# Recognition of a Capnocytophaga helix-turn-helix protein by a minibinder

A phenylalanine stands on one helix of the HTH cro/C1-type domain-containing protein from Capnocytophaga, amid aliphatic side chains and a few charged ones. This surface was the target of a 94-residue minibinder. All structures and binding outcomes described here were computed, and none was measured.

Target sequence: MISRIYLTFAIRNETKKKQSSEIKIKAKRKMRVVKIKNEVLEKLKEDERAIAHLFLKTNVPITTLKRWITANDEKLTMYGVLLAISEITQTEITEIVEIEES

Starting binder sequence: NKKELKEVIEMKKFFTKFKKKGDKSPGKSSKSFEKFVKKKKKKKNKNLKKIEKLLNKLGKKFGKDFSFFEAFDSELAMAEFALVILDEFEKRLQ

In silico complex, binder last:
Amino acid sequence: MISRIYLTFAIRNETKKKQSSEIKIKAKRKMRVVKIKNEVLEKLKEDERAIAHLFLKTNVPITTLKRWITANDEKLTMYGVLLAISEITQTEITEIVEIEES
Amino acid sequence: NKKELKEVIEMKKFFTKFKKKGDKSPGKSSKSFEKFVKKKKKKKNKNLKKIEKLLNKLGKKFGKDFSFFEAFDSELAMAEFALVILDEFEKRLQ
């Protein structure tokens, strides 16, 4: 059984955490980032031939491309890179990207 | 250029043989590729730079930068990447 004193204490702690989180969320709401969906990134990681085609279409060094793919770098959403990913994966751009609030 | 095309075709044949043997028996390779791998392991950076230099020589014709091929997890991954690139170079040289 949870006592009323314990429940009141837990509610107060949650309120303090929410207030701190809300402040961080408000500070981050000005920074919406478009990122590649993880499922698309995993397809690229699994297929060395796809990465080679991406290299051919984007003229970005291979080590840079692999670093971007590993980190889900926002530079993957640069227009030329995004178009290349779309062609290689045969996936519409709207299905490749997602908006990340951070 | 026909000299460069011949070089591309020979490299494609070499990596194609390696890929086929790797697909059937991972860890086994032709004698010529085994010599290549041994030199690569003993003088890793030098041999990789030689391969990179040849691909960069061909790549400059098409504006490609091959500054680091050592990003691959395996020789098979490198071969798969290289074959896509060499296919494209062959098309452009014809």

In the starting model, the binder's fourth helix lay against target residues E48 to L56. The preceding binder loop touched the target's phenylalanine, F55, and reached its K66. Every substitution below was made in the binder, on the best design so far.

## Step 1: F68M, E80K, F81W

Binder loop residue F68 had no steady target contact. On the fourth helix, E80 grazed target E48 and R49, while F81 rested on target A52, F55 and I62. Predicted affinity fell sharply relative to the starting design. No reliable bound arrangement emerged, and the effects of the charge reversal, the larger ring and the loop change could not be separated.

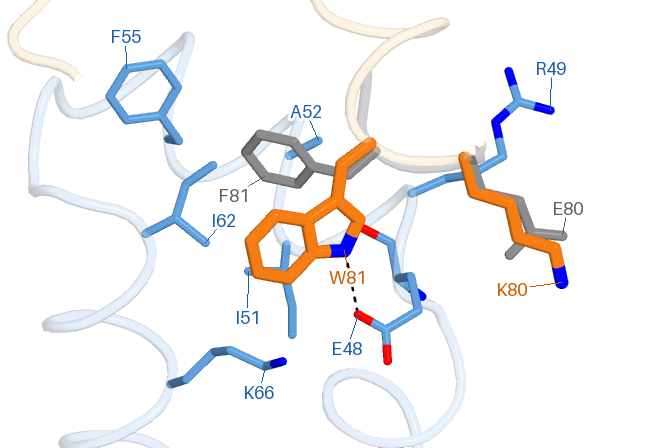
F81W and E80K near target E48, R49, A52, F55 and I62, with old side chains gray, new ones orange and target residues blue. These views use one predicted model apiece and draw its polar contacts as dashes; the text goes by what most predictions agree on, which may be fewer bonds.

## Step 2: K64E

Binder loop residue K64 lay against target F55 and L56 and hydrogen-bonded to the L56 backbone. With glutamate there, the complex was predicted to be less stable. E64 only brushed target F55, L56 and N59. Glutamate has a shorter hydrocarbon stem than lysine and cannot donate that hydrogen bond, which probably explained the loss.

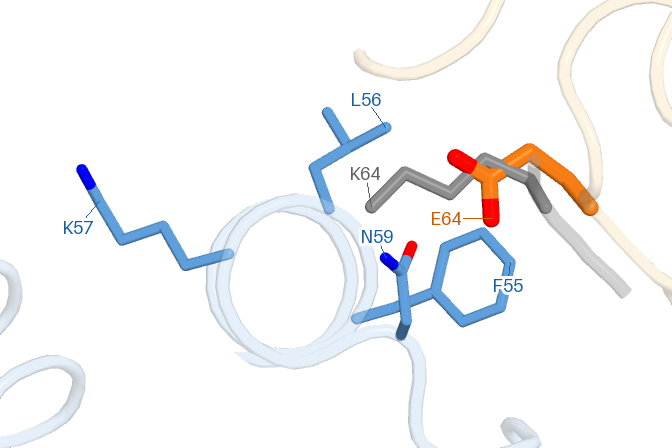
K64E beside target F55, L56 and N59.

## Step 3: E80A

This substitution removed the binder carboxylate that skimmed target E48 and R49. Computed affinity stood far below that of the starting design, and the model found no dependable placement for the binder. E80 apparently mattered more than its light contact suggested, perhaps by offsetting the positive charge of target R49.

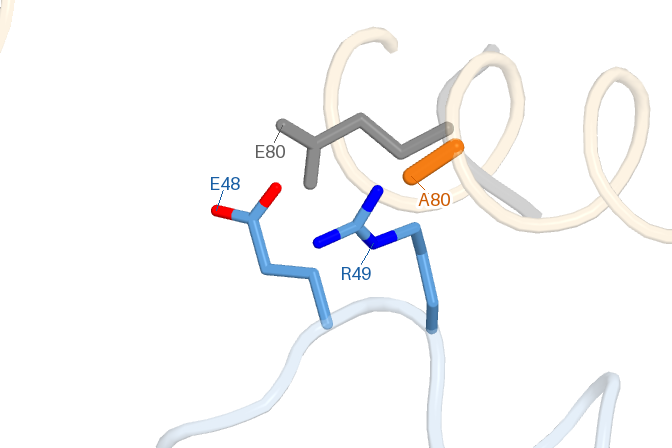
E80A beside target E48 and R49.

## Step 4: F72Y, E80D, F81V

Binder F72 lay on target E48 and K66, E80 bordered target E48 and R49, and F81 covered target A52, F55 and I62. The variant behaved in the model as a severely compromised binder, with no trustworthy docking. Valine may have left the hydrophobic patch underfilled, although the added hydroxyl and the shortened acid could also have contributed.

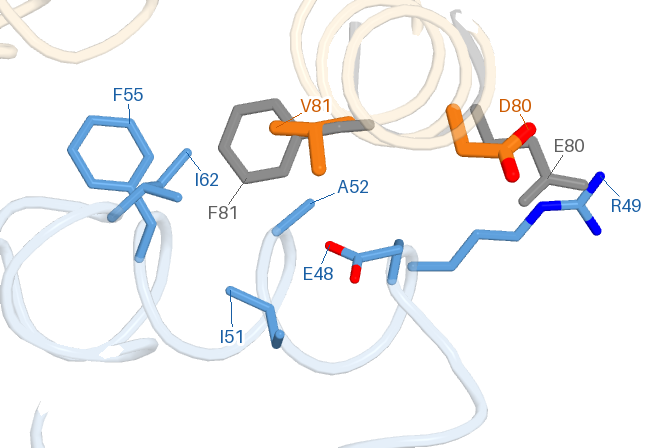
F81V and E80D near target E48, R49, A52, F55 and I62.

## Step 5: F81W

Here the binder ring on target A52, F55 and I62 was enlarged on its own. Predicted affinity fell. Tryptophan kept all three partners, and the backbone of binder D65 gained a hydrogen bond to target N59. The contacts did not explain the decline, though the bulkier indole may have fitted less well.

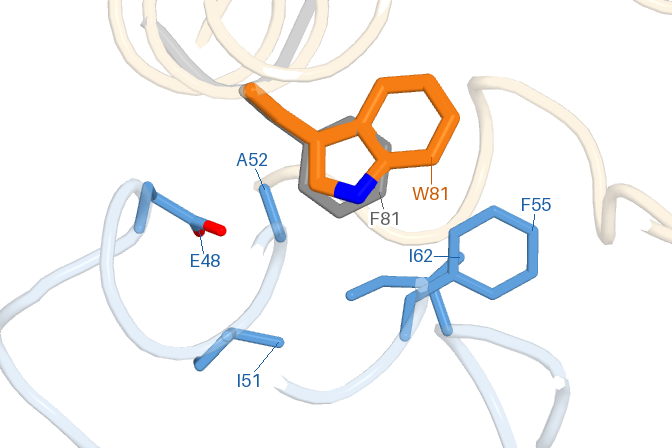
F81W among target A52, F55 and I62.

## Step 6: K64L, I85V, E88D

Binder K64 and I85 both met target F55 and L56, with K64 also bonded to the L56 backbone, and binder E88 touched L56. The modelled complex became more stable, and this variant became the best design so far.

L64 gave up the hydrogen bond and settled on target F55 and N59, while V85 and D88 kept their predecessors' partners. Binder D65 gained target P61, and binder F81 extended to target E48 and I51. A nonpolar leucine and two shorter side chains may have allowed closer seating, but no single substitution could be credited.

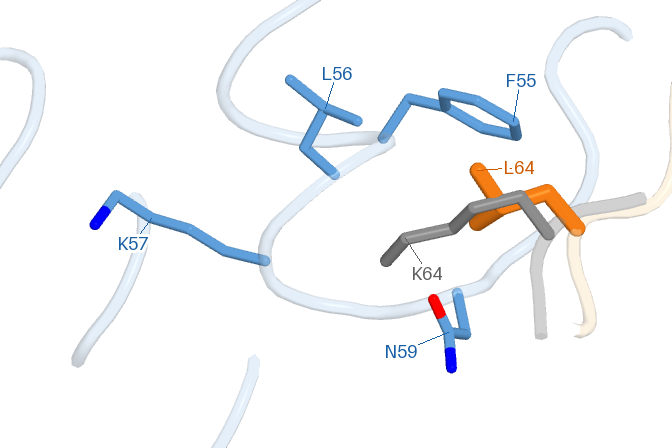
K64L beside target F55, L56 and N59.

## Step 7: S30P, I51H, E80R

Binder S30 and I51, on the second and third helices, had no lasting target contact, and E80 lightly touched target E48 and R49. Predicted affinity stood far below that of the step 6 design. None of the new residues engaged the target steadily, and the contacts that binder D65 and F81 had just gained disappeared. Losing the acid was one plausible cause, and placing proline in a helix was another.

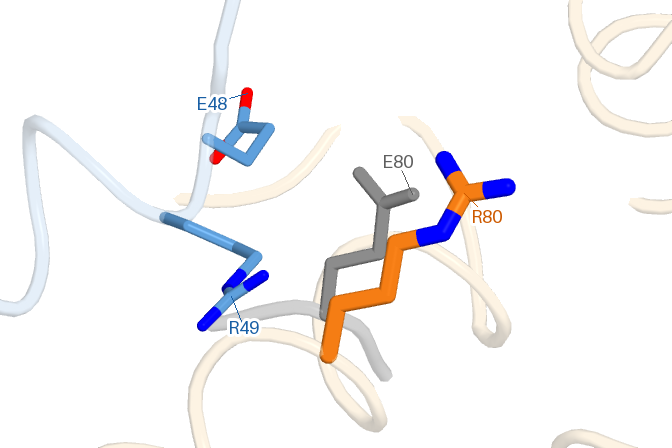
E80R near target E48 and R49.

## Step 8: D65S, V85I, D88E

Binder D65 rested on target P61, V85 on target F55 and L56, and D88 on target L56. The variant, which restored the original residues at 85 and 88, was modelled as a weaker binder. I85 and E88 kept the same partners, but S65 left P61 and merely grazed F55. The lost loop contact, the longer helix side chains or both may have been responsible.

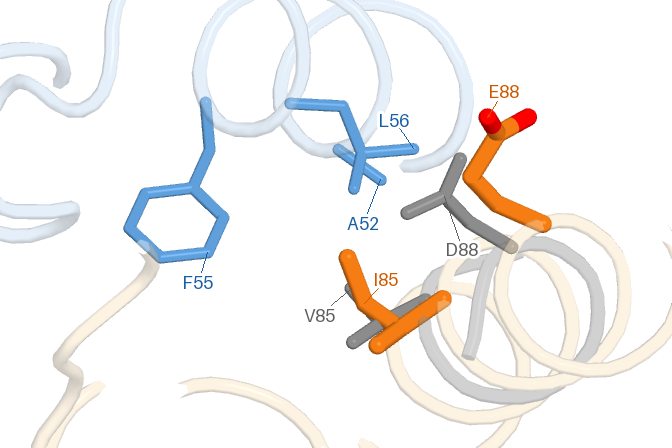
V85I and D88E near target A52, F55 and L56.

## Step 9: S67D

Binder loop residue S67 made only glancing contact with target T63. Predicted affinity rose, and the substitution was carried forward. D67 sat more firmly against T63, near the start of a target helix. Aspartate probably suited this spot because a helix's first turn offers free backbone NH groups and a partial positive charge.

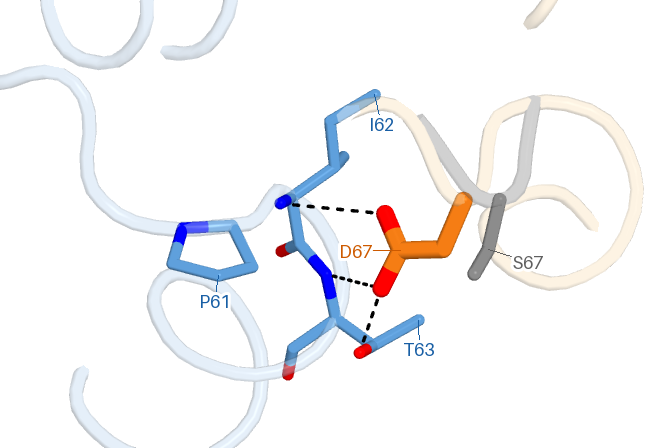
S67D beside target P61, I62 and T63.

## Step 10: K19E, F66L, A71L

K19, on the binder's first helix, lay near the like charge of target R49. Binder F66 touched target F55 and I62, while binder A71 touched I62 and hydrogen-bonded through its backbone to target K66. The complex was predicted to be less stable than that of the step 9 design.

E19 formed a salt bridge with R49, binder E80 moved against R49, and L71 added target T63. However, L66 lost I62, and binder D65, F72 and V85 lost target P61, K66 and L56 respectively. Poorer packing around the loop seemed to outweigh the new charge pair.

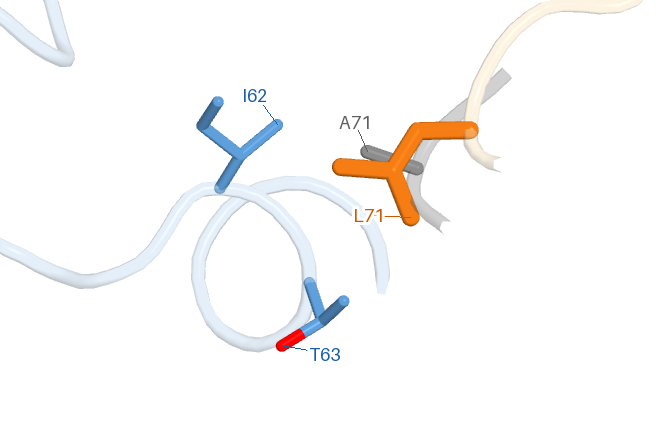
A71L beside target I62 and T63.

## Step 11: A71L

Binder A71, which sat against target I62 and bonded to target K66, was now replaced alone. Computed affinity stood far below that of the best design so far. Leucine preserved both interactions, and the backbone of binder G63 gained a hydrogen bond to target N59. Yet binder D65 again lost P61, and F72 again lost K66, suggesting that the extra bulk displaced the loop.

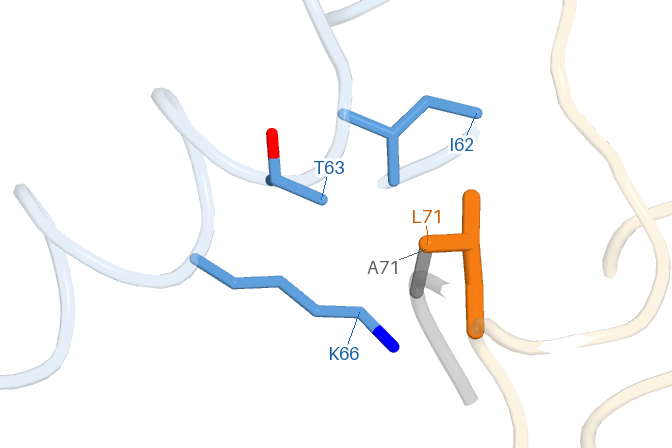
A71L among target I62, T63 and K66.

## Step 12: E80R

The binder glutamate at the fringe of target E48 and R49 became arginine, with no other change. The variant behaved in the model as a much poorer binder and had no credible bound position. As with alanine, the negative charge was gone, and arginine may have added repulsion from R49.

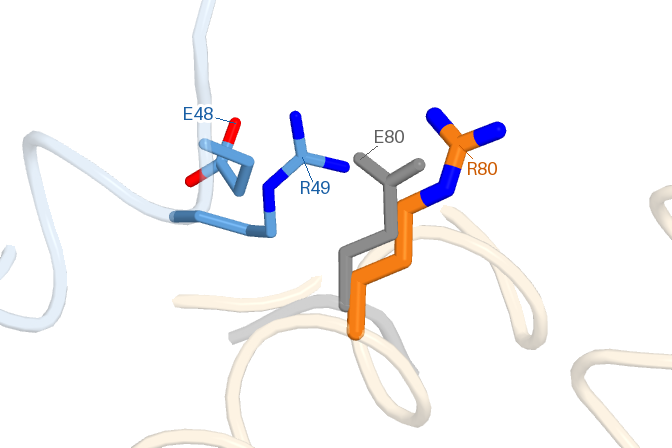
E80R near target E48 and R49, with the variant laid onto the earlier design's pose.

## Step 13: F81L

Binder F81 spanned target I51, A52, F55 and I62. With leucine, predicted affinity fell steeply. L81 kept only A52 and I62, and binder F72 lost target K66. New backbone hydrogen bonds from binder G63 and D65 to target N59 did not compensate. Since tryptophan had also fared worse, the patch appeared to favor the size and flat shape of a phenyl ring.

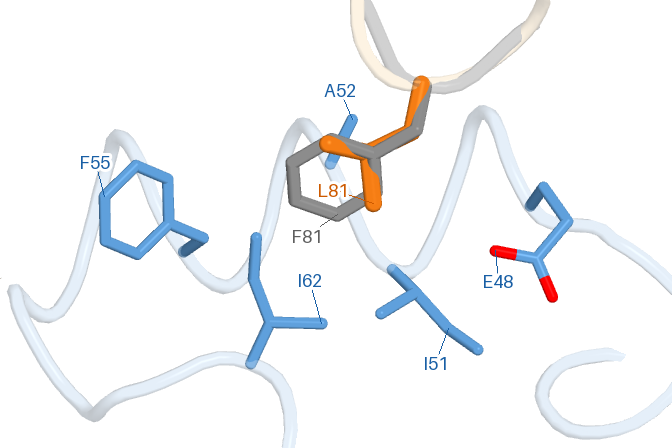
F81L among target I51, A52, F55 and I62.

## Step 14: K19E, N56D, E80R

Binder K19 lay near target R49, binder N56 on the third helix had no steady target contact, and E80 skirted target E48 and R49. The modelled complex was less stable than that of the best design so far. R80 pressed against the like-charged R49, E19 formed a salt bridge with R49, and D56 stayed clear of the target. The loss was milder than with E80R alone, possibly because E19 supplied a replacement acid, though K19E was never tested singly.

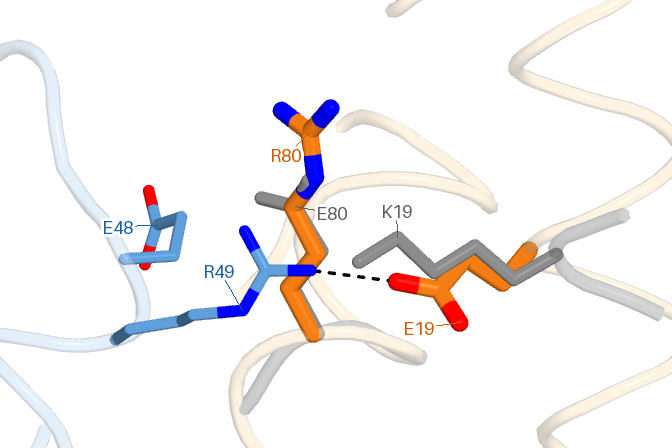
E80R and K19E near target E48 and R49.

## Step 15: K3H, I9R, K40Y

Binder K3 and I9 on the first helix, and K40 on the second, made no steady contact with the target. Predicted affinity stood above that of the step 9 design, and all three substitutions were kept. The new residues also stayed off the interface, although binder D67 gained contact with target I62. Any benefit was presumably indirect, and the contacts did not reveal which substitution produced it.

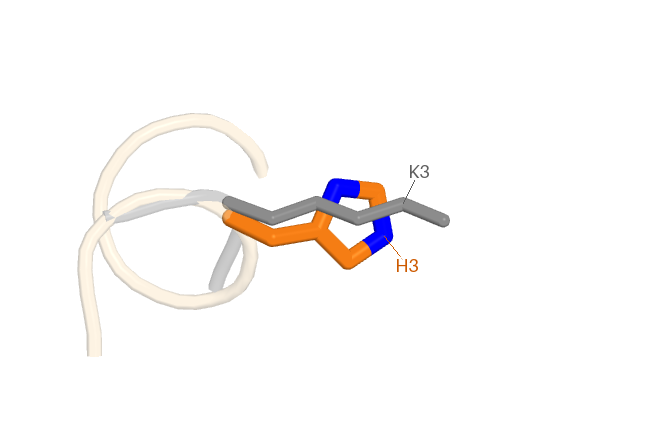
K3H, with the old binder laid onto the new pose and no target residue close enough to be drawn.

## Step 16: L5I, F66L, E80R

Binder L5 on the first helix had no steady target contact, F66 lay on target F55, and E80 brushed target E48 and R49. The variant was modelled as a far weaker binder than the step 15 design, which was retained.

I5 remained off the interface, L66 kept F55, and R80 formed a salt bridge with target E48. Binder D65 gained a backbone hydrogen bond to target N59, but A71 lost its bond to target K66, and F72 traded E48 and K66 for I62. The loop's rearrangement may have cost more than the salt bridge returned.

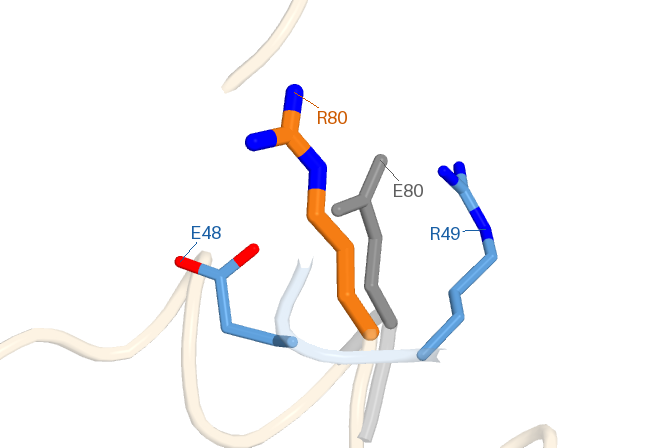
E80R near target E48 and R49, with the old binder laid onto the new pose.

## The resulting design

The best design overall came from step 15 and carried K3H, I9R, K40Y, K64L, S67D, I85V and E88D. It was predicted to bind far better than the starting design, with a confidently modelled interface.

Final binder sequence: NKHELKEVREMKKFFTKFKKKGDKSPGKSSKSFEKFVKKYKKKKNKNLKKIEKLLNKLGKKFGLDFDFFEAFDSELAMAEFALVVLDDFEKRLQ

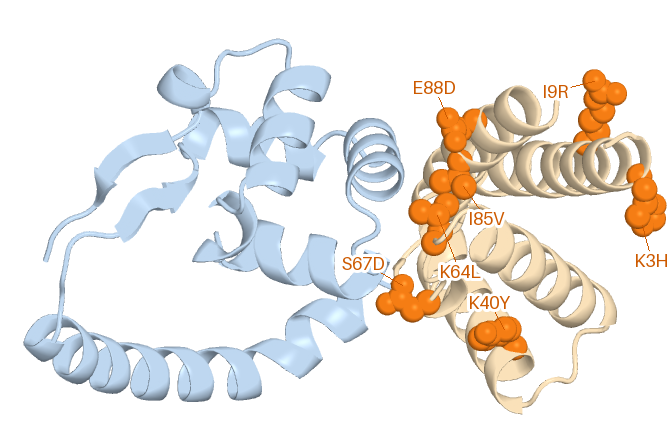
The whole final complex, with the target pale blue, the binder pale orange and side chains that differ from the start shown as orange spheres.

## What the target wants from a binder

The predictions favored a hydrophobic core centered on binder F81, which covered target E48, I51, A52, F55 and I62. Binder L64, F66 and V85 also enclosed F55, while V84 lay on target R49, A52 and H53, and D88 on target L56. L64, V85 and D88 were favored as a set.

In the binder loop, the models favored a small residue at 71 and aspartate at 67, which finally hydrogen-bonded to the target's I62 and T63 backbone and to T63 itself. The best design also kept binder D65 on target P61, F68 on target I62, and F72 on target E48 and K66. At binder position 80, glutamate was favored despite its slight contact, since every variant that replaced it fared worse.

The predictions argued against alanine or arginine at binder position 80, tryptophan or leucine at 81, leucine at 71 and glutamate at 64. New salt bridges, or backbone hydrogen bonds to target N59, did not make up for disturbed packing around the loop.